Target, nitrogen fixation protein from Paludibacterium denitrificans: MTIRPIEDRAMLIAVCAQNGHSVTPHAGKCCRFVQVELDEQDGRCVRSELLQIPATQRFQLHPDLADHPLRHAAVLIAGSMGDGLALRLKASGIVPVVTTESDPVSAAQAWWRKAVTTLEVCPAVSGHALDGSSGCHH

Starting minibinder: SREYQKEFARQEFEKQYEEAIEFLRYYRENGLELSEEQKERLADVFRDYAVMNGNTELAERLANRGDYDELFSEILEELEQ

This is the structural model for those sequences.
Amino acid sequence: MTIRPIEDRAMLIAVCAQNGHSVTPHAGKCCRFVQVELDEQDGRCVRSELLQIPATQRFQLHPDLADHPLRHAAVLIAGSMGDGLALRLKASGIVPVVTTESDPVSAAQAWWRKAVTTLEVCPAVSGHALDGSSGCHH
Amino acid sequence: SREYQKEFARQEFEKQYEEAIEFLRYYRENGLELSEEQKERLADVFRDYAVMNGNTELAERLANRGDYDELFSEILEELEQ
């Protein structure tokens, strides 16, 4: 089951939004998610839409994530989540994230920006692929 | 496919954690002092990693803006074990 039309070029980030418009806590109990599709090259929001799942498919009641409606998300963002859910998401290839951001699209873009940004001051040990200040990408 | 983006997200997350650890280790080994901005960025990275590993206690300590120097030392010491 696919919930987005552009599968090959956009990163799918699911954001817990039980109230339908802002990031909410308690990911395991959440039935409503803002699905954010970000351009993988620049983090631009290509699309966002609200998805509601049946209460029986809440993460706390649905331990098998292989058939879960959100199984294709690269990242799941919430205001909070339990340790067990975070570990289950990780095991299923979904990065669990907790945020204090209130806007779902902003939260998704903030995560993406942080993930692709190198630290401003690079230590000498990062002279391999990560240190651009000395031209070590040679 | 969606598998590519999922693997990309996981790899970038792991890379950011590795960069933060090496950055912190370099500063500690050379007696350099972190700026408050650097501490906040490292804390953000370590908090996210703590969440991913199901360590809510560490994530809450990093989020509460306590003495980051003590927490960073604990993180490095744990890696040595």
């Amino acid at each position: 089951m696919t919930i987005r039309p552009i599968e090959d070029r956009a990163m799918l980030i699911a954001v817990c939004a039980q109230n339908g418009h802002s990031v909410t806590p308690h990911a395991g109990k959440c039935c409503r998610f803002v699905q954010v599709e970000l351009d993988e090259q620049d983090g631009r929001c290509v699309r966002s839409e609200l998805l509601q799942i049946p209460a029986t498919q809440r993460f706390q009641l649905h331990p098998d994530l292989a058939d879960h409606p959100l199984r294709h998300a690269a990242v799941l963002i919430a205001g909070s989540m339990g340790d067990g859910l975070a570990l289950r998401l990780k095991a299923s290839g979904i990065v669990p994230v907790v945020t204090t951001e209130s806007d779902p699209v902003s939260a998704a873009q903030a995560w993406w920006r942080k993930a692709v940004t190198t630290l401003e001051v690079c230590p000498a040990v990062s002279g391999h692929a990560l240190d651009g200040s000395s031209g070590c990408h040679h | 496919s969606r598998e590519y983006q999922k693997e990309f997200a996981r790899q970038e997350f792991e890379k950011q954690y590795e960069e933060a650890i090496e950055f912190l280790r370099y500063y500690r080994e050379n007696g350099l002092e972190l700026s408050e901005e650097q501490k906040e960025r490292l804390a953000d990275v370590f908090r996210d990693y703590a969440v991913m590993n199901g360590n809510t206690e560490l994530a809450e300590r990093l989020a509460n803006r306590g003495d980051y120097d003590e927490l960073f030392s604990e993180i490095l010491e744990e890696l040595e074990q």

None of these binders was made or tested, and every structure and binding effect described here is a prediction.

## Design 1: position 19

The predicted effect of E19->Q on binding was neutral. In the binder's first helix, E19 had only grazed target T118 and L119, whereas glutamine rested against L119. Removing the charge made little difference, and the starting design remained the current lead.

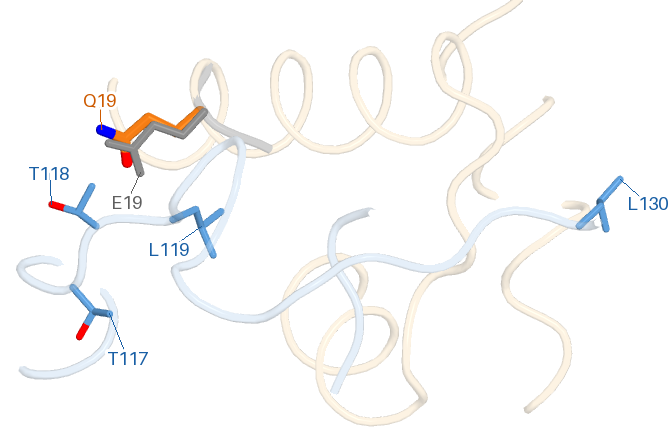
E19->Q near target T118 and L119, with the old side chain gray, the new one orange and target residues blue. Throughout, dashed lines are the polar contacts of just the one model drawn; the text follows the consensus of the predictions, so the two can differ.

## Design 2: position 12

Checked in silico, E12->L looked like a binding upgrade. Binder E12, also in helix 1, had lain against target A115, and leucine reached both A115 and V116. These small nonpolar side chains offer a carboxylate no partner, which probably explains the preference for leucine. This became the current lead.

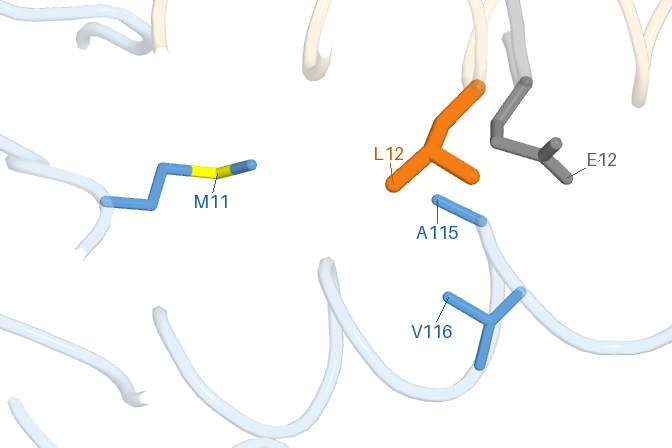
E12->L beside target M11, A115 and V116.

## Design 3: positions 6, 26 and 48

The K6->G/Y26->F/D48->E variant's predicted affinity sank far below the current lead's, and it could not be placed reliably on the target. Binder K6 had hydrogen-bonded to the backbone of target R71 and S92 while lying along H72, A73, A74 and G93. Binder Y26 had touched target V121 and P123, and D48 had formed a salt bridge with target K114.

Glycine removes the whole lysine side chain and tends to destabilize helices, so it was the likeliest culprit, though the swaps were not separated. None was kept.

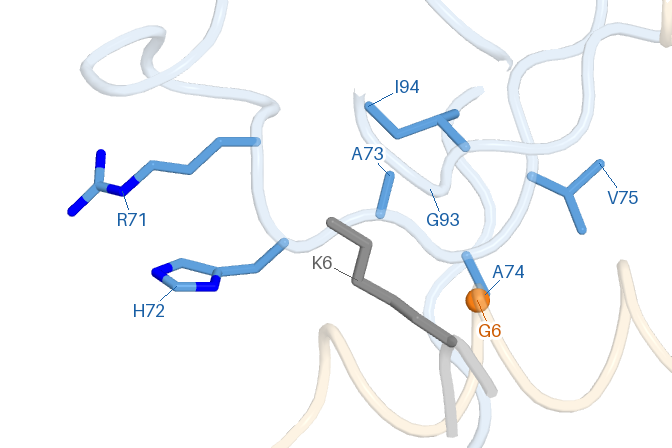
K6->G laid onto the earlier design's pose, with target R71, H72, A73, A74 and G93.

## Design 4: position 19

E19->M had a neutral effect on computed binding. In the current lead, binder E19 touched target T118 and L119 and hydrogen-bonded to the L119 backbone. Methionine kept the packing but could not make that bond. A more nonpolar surface may have offset the loss, and the swap was left behind.

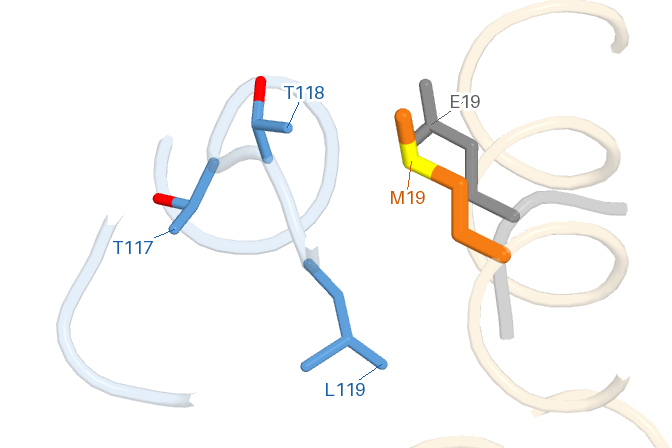
E19->M beside target T117, T118 and L119.

## Design 5: position 56

In the model, T56->S looked like an upgrade. Binder T56, in helix 3, had hydrogen-bonded to target D83 through both backbone and side chain. Serine preserved this, shedding only a methyl group and its packing against D83. Elsewhere, binder A9 gained contact with target W111. A smaller hydroxyl side chain may sit more easily beside the carboxylate, but the contacts did not settle the cause. S56 joined L12 in the current lead.

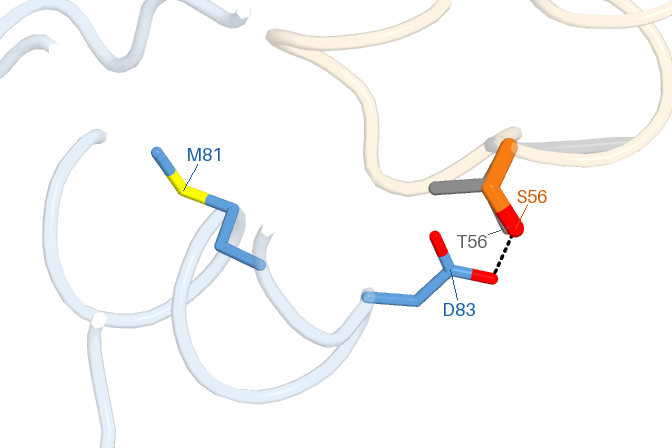
T56->S near target M81 and D83.

## Design 6: position 51

The V51->D variant's predicted affinity fell below the current lead's. Binder V51, in helix 2, had rested on target V98, and aspartate still did. The cost was probably chemical: a carboxylate pressed against valine gives up water and gets no hydrogen bond in return. V51 stayed.

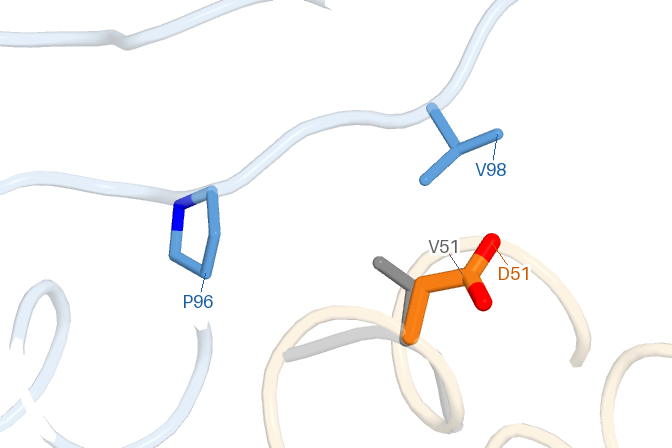
V51->D facing target P96 and V98.

## Design 7: position 1

The computed effect of S1->N was neutral. At the binder's N-terminus, serine and asparagine alike only brushed target D8, so exchanging one small polar residue for another changed little. The current lead stood.

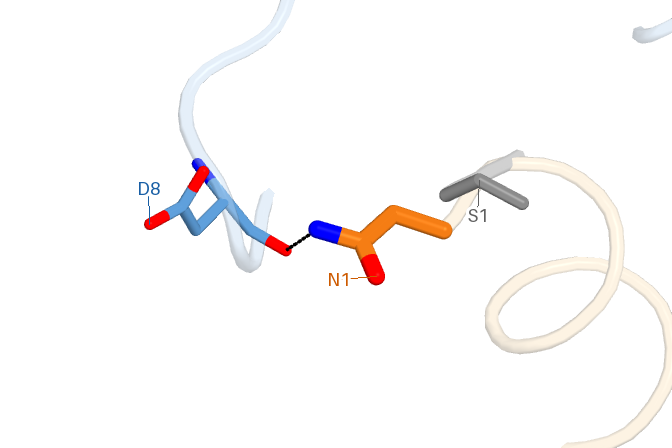
S1->N near target D8.

## Design 8: positions 27, 32 and 51

Checked computationally, Y27->E/L32->F/V51->A looked like a binding downgrade. Binder positions 27, in helix 1, and 32, in the following loop, had no lasting target contact before or after. Alanine at 51 lost the contact with target V98 and only skimmed A86.

Together with design 6, this suggested that position 51 needs a nonpolar side chain large enough to reach V98. The other swaps could also have disturbed the binder's own fold, however. All were dropped.

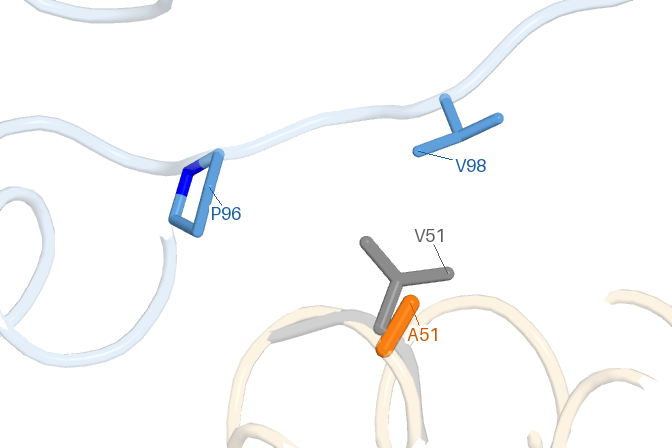
V51->A opposite target P96 and V98.

## Design 9: positions 9, 15 and 26

The A9->S/K15->R/Y26->V variant's modelled affinity dropped below the current lead's. Serine kept binder A9's contacts with target M11 and W111, but brought a hydroxyl into nonpolar surroundings. Arginine at 15, like lysine, made only glancing contact around target T118. Valine at 26 touched target V125 in place of P123, where tyrosine had rested.

The added polarity or the missing ring could each have been responsible, and the current lead was unchanged.

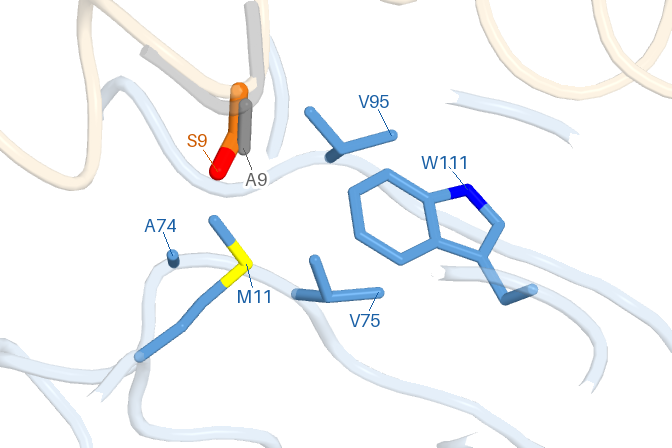
A9->S among target M11, A74, V75, V95 and W111.

## Design 10: position 12

L12->M was neutral for predicted binding. Binder L12 touched target A115 in the current lead, and methionine touched A115 and V116, as leucine had in design 2. The site seemed to accept either nonpolar side chain, so L12 stayed.

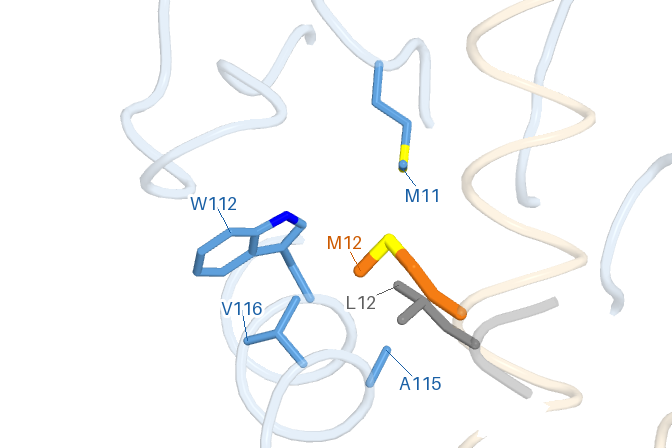
L12->M near target M11, W112, A115 and V116.

## Design 11: positions 8, 16 and 19

In silico, F8->R/Q16->A/E19->V looked like an upgrade. All three lie in binder helix 1. F8 had leaned on target M11, whereas arginine formed a salt bridge with target E40. Alanine at 16 gave up glutamine's hydrogen bond to the target K114 backbone. Valine at 19 traded the bond to the target L119 backbone for packing against T118, L119 and C122.

Farther along, binder F23 gained target C122 and P123, and Y26 gained V125, although binder Q5, A9 and L12 each lost contact with some of the target. The shorter side chains may have let the helix settle differently, but no swap could be credited alone. All three entered the current lead.

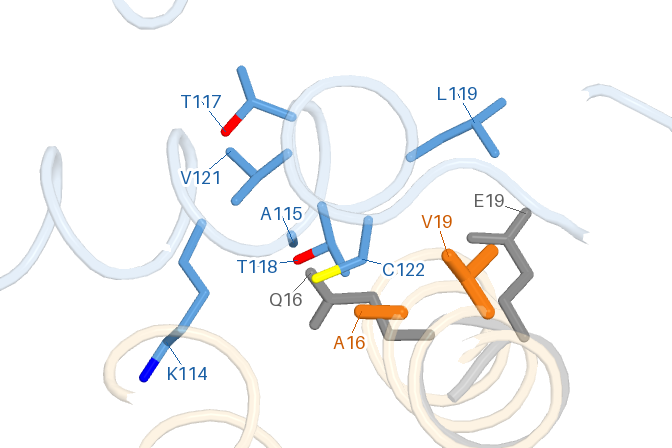
Q16->A/E19->V along target K114, A115, T118, L119 and C122.

## Design 12: positions 5, 44 and 56

The Q5->F/D44->V/S56->W variant's predicted affinity fell far below the current lead's, with no dependable bound arrangement. Binder Q5 had hydrogen-bonded to the target D8 backbone and lain along R9, A10 and M11. Binder D44 had sat against target K114, and S56 had bonded to D83.

Each swap put a bulkier or more hydrophobic group at a polar contact, and tryptophan might also have crowded D83. Any of them could have done the damage, and none was carried forward.

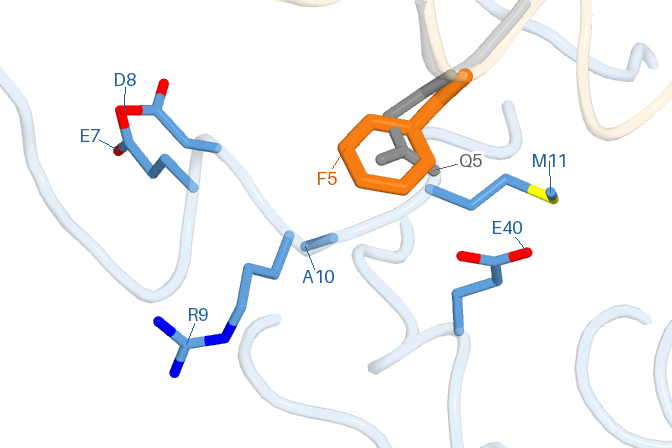
Q5->F beside target D8, R9, A10, M11 and E40.

## Design 13: positions 10 and 45

The predicted effect of R10->M/V45->I was positive. In helix 1, binder R10 had hardly reached target V95, while methionine settled against G93 and V95. Binder F13 lost its own V95 contact. In helix 2, isoleucine touched target K114 just as valine had.

Methionine's flexible, uncharged chain plausibly suited the nonpolar patch better, though isoleucine's extra carbon may also have helped. Both joined the current lead.

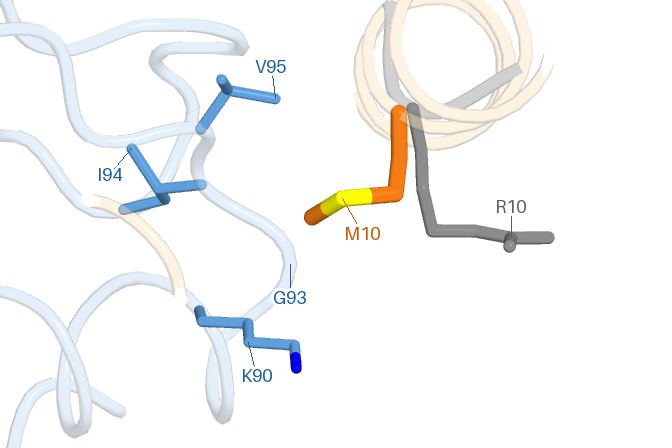
R10->M near target K90, G93, I94 and V95.

## Design 14: position 41

Checked in the model, R41->L looked like a wash. Binder R41, in helix 2, had hydrogen-bonded to target T117 and T118 and lain against K114, T118, V121 and C122. Leucine made only faint contact, and binder E37 and Q38 lost their hold on target V121.

New contacts from binder F13, K15 and A16 to target W111, L119 and T118, respectively, may have compensated. R41 was retained, but its many contacts had not made it indispensable.

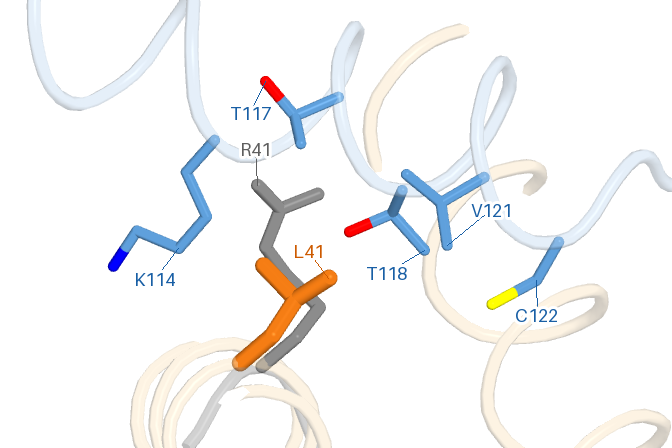
R41->L beside target K114, T117, T118, V121 and C122.

## Design 15: positions 2, 3 and 52

The R2->A/E3->L/M52->E variant's computed affinity slipped below the current lead's. Alanine at binder position 2 still touched target H72, but lost arginine's salt bridge with target E37 and contact with target L12. Position 3 went from grazing H72 to no consistent contact. Glutamate at 52 kept methionine's contacts with target K90 and P96, without forming a salt bridge to the lysine.

The lost charge pair and the carboxylate beside proline were both plausible costs. The swaps were discarded.

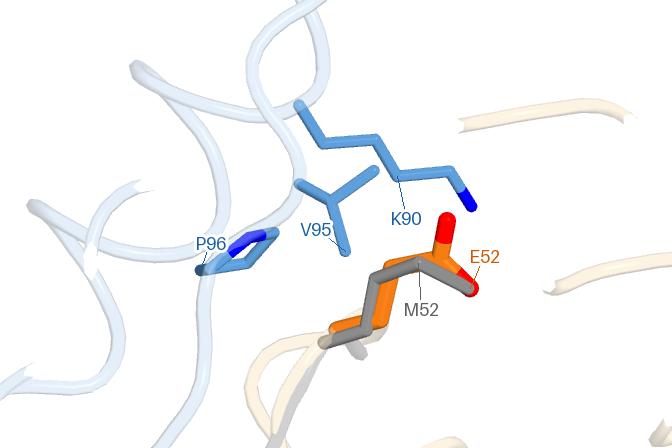
M52->E facing target K90, V95 and P96.

## Design 16: position 23

F23->T had a neutral effect on predicted binding. Binder F23, in helix 1, had covered target C122 and P123, while threonine touched V121. Binder Y26 lost target V125, and binder E37 and Q38 lost V121, but binder D44 gained a salt bridge with target K114. These shifts may have balanced out, and F23 stayed.

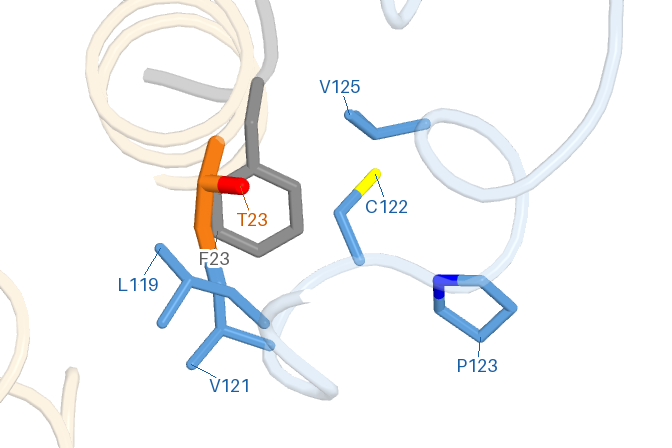
F23->T near target V121, C122, P123 and V125.

## What the target wants

The best design overall was design 13, carrying F8->R/R10->M/E12->L/Q16->A/E19->V/V45->I/T56->S. It had a confidently modelled interface and was predicted to bind far better than the start.

Its sequence: SREYQKERAMQLFEKAYEVAIEFLRYYRENGLELSEEQKERLADIFRDYAVMNGNSELAERLANRGDYDELFSEILEELEQ

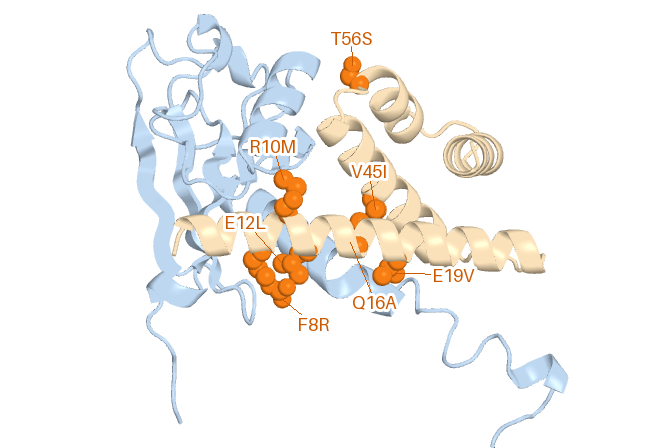
The final complex, with the target pale blue, the binder pale orange and side chains that differ from the start as orange spheres.

The predictions favored nonpolar binder side chains against the target's hydrophobic patches: leucine or methionine at 12 by A115 and V116, and valine at 51 on V98. The best design also placed M10 by target G93 and V95, A9 by M11, V19 by T118 and L119, and M52 by K90 and P96, though these were only tested in combination.

Around those patches, the predictions favored keeping polar partners. Serine at 56, bonding to target D83, had the clearest support. Evidence from grouped swaps pointed to binder Q5 and K6 for bonds to the target backbone, R2 and R8 for target E37 and E40, and D44 and D48 near target K114. Positions 1, 19, 23 and 41 tolerated the single swaps tried.

The predictions argued against acidic residues on the nonpolar patches, especially at 12 and 51. The largest losses came from combinations that stripped K6 to glycine or put bulky hydrophobic groups at polar contacts such as 5 and 56.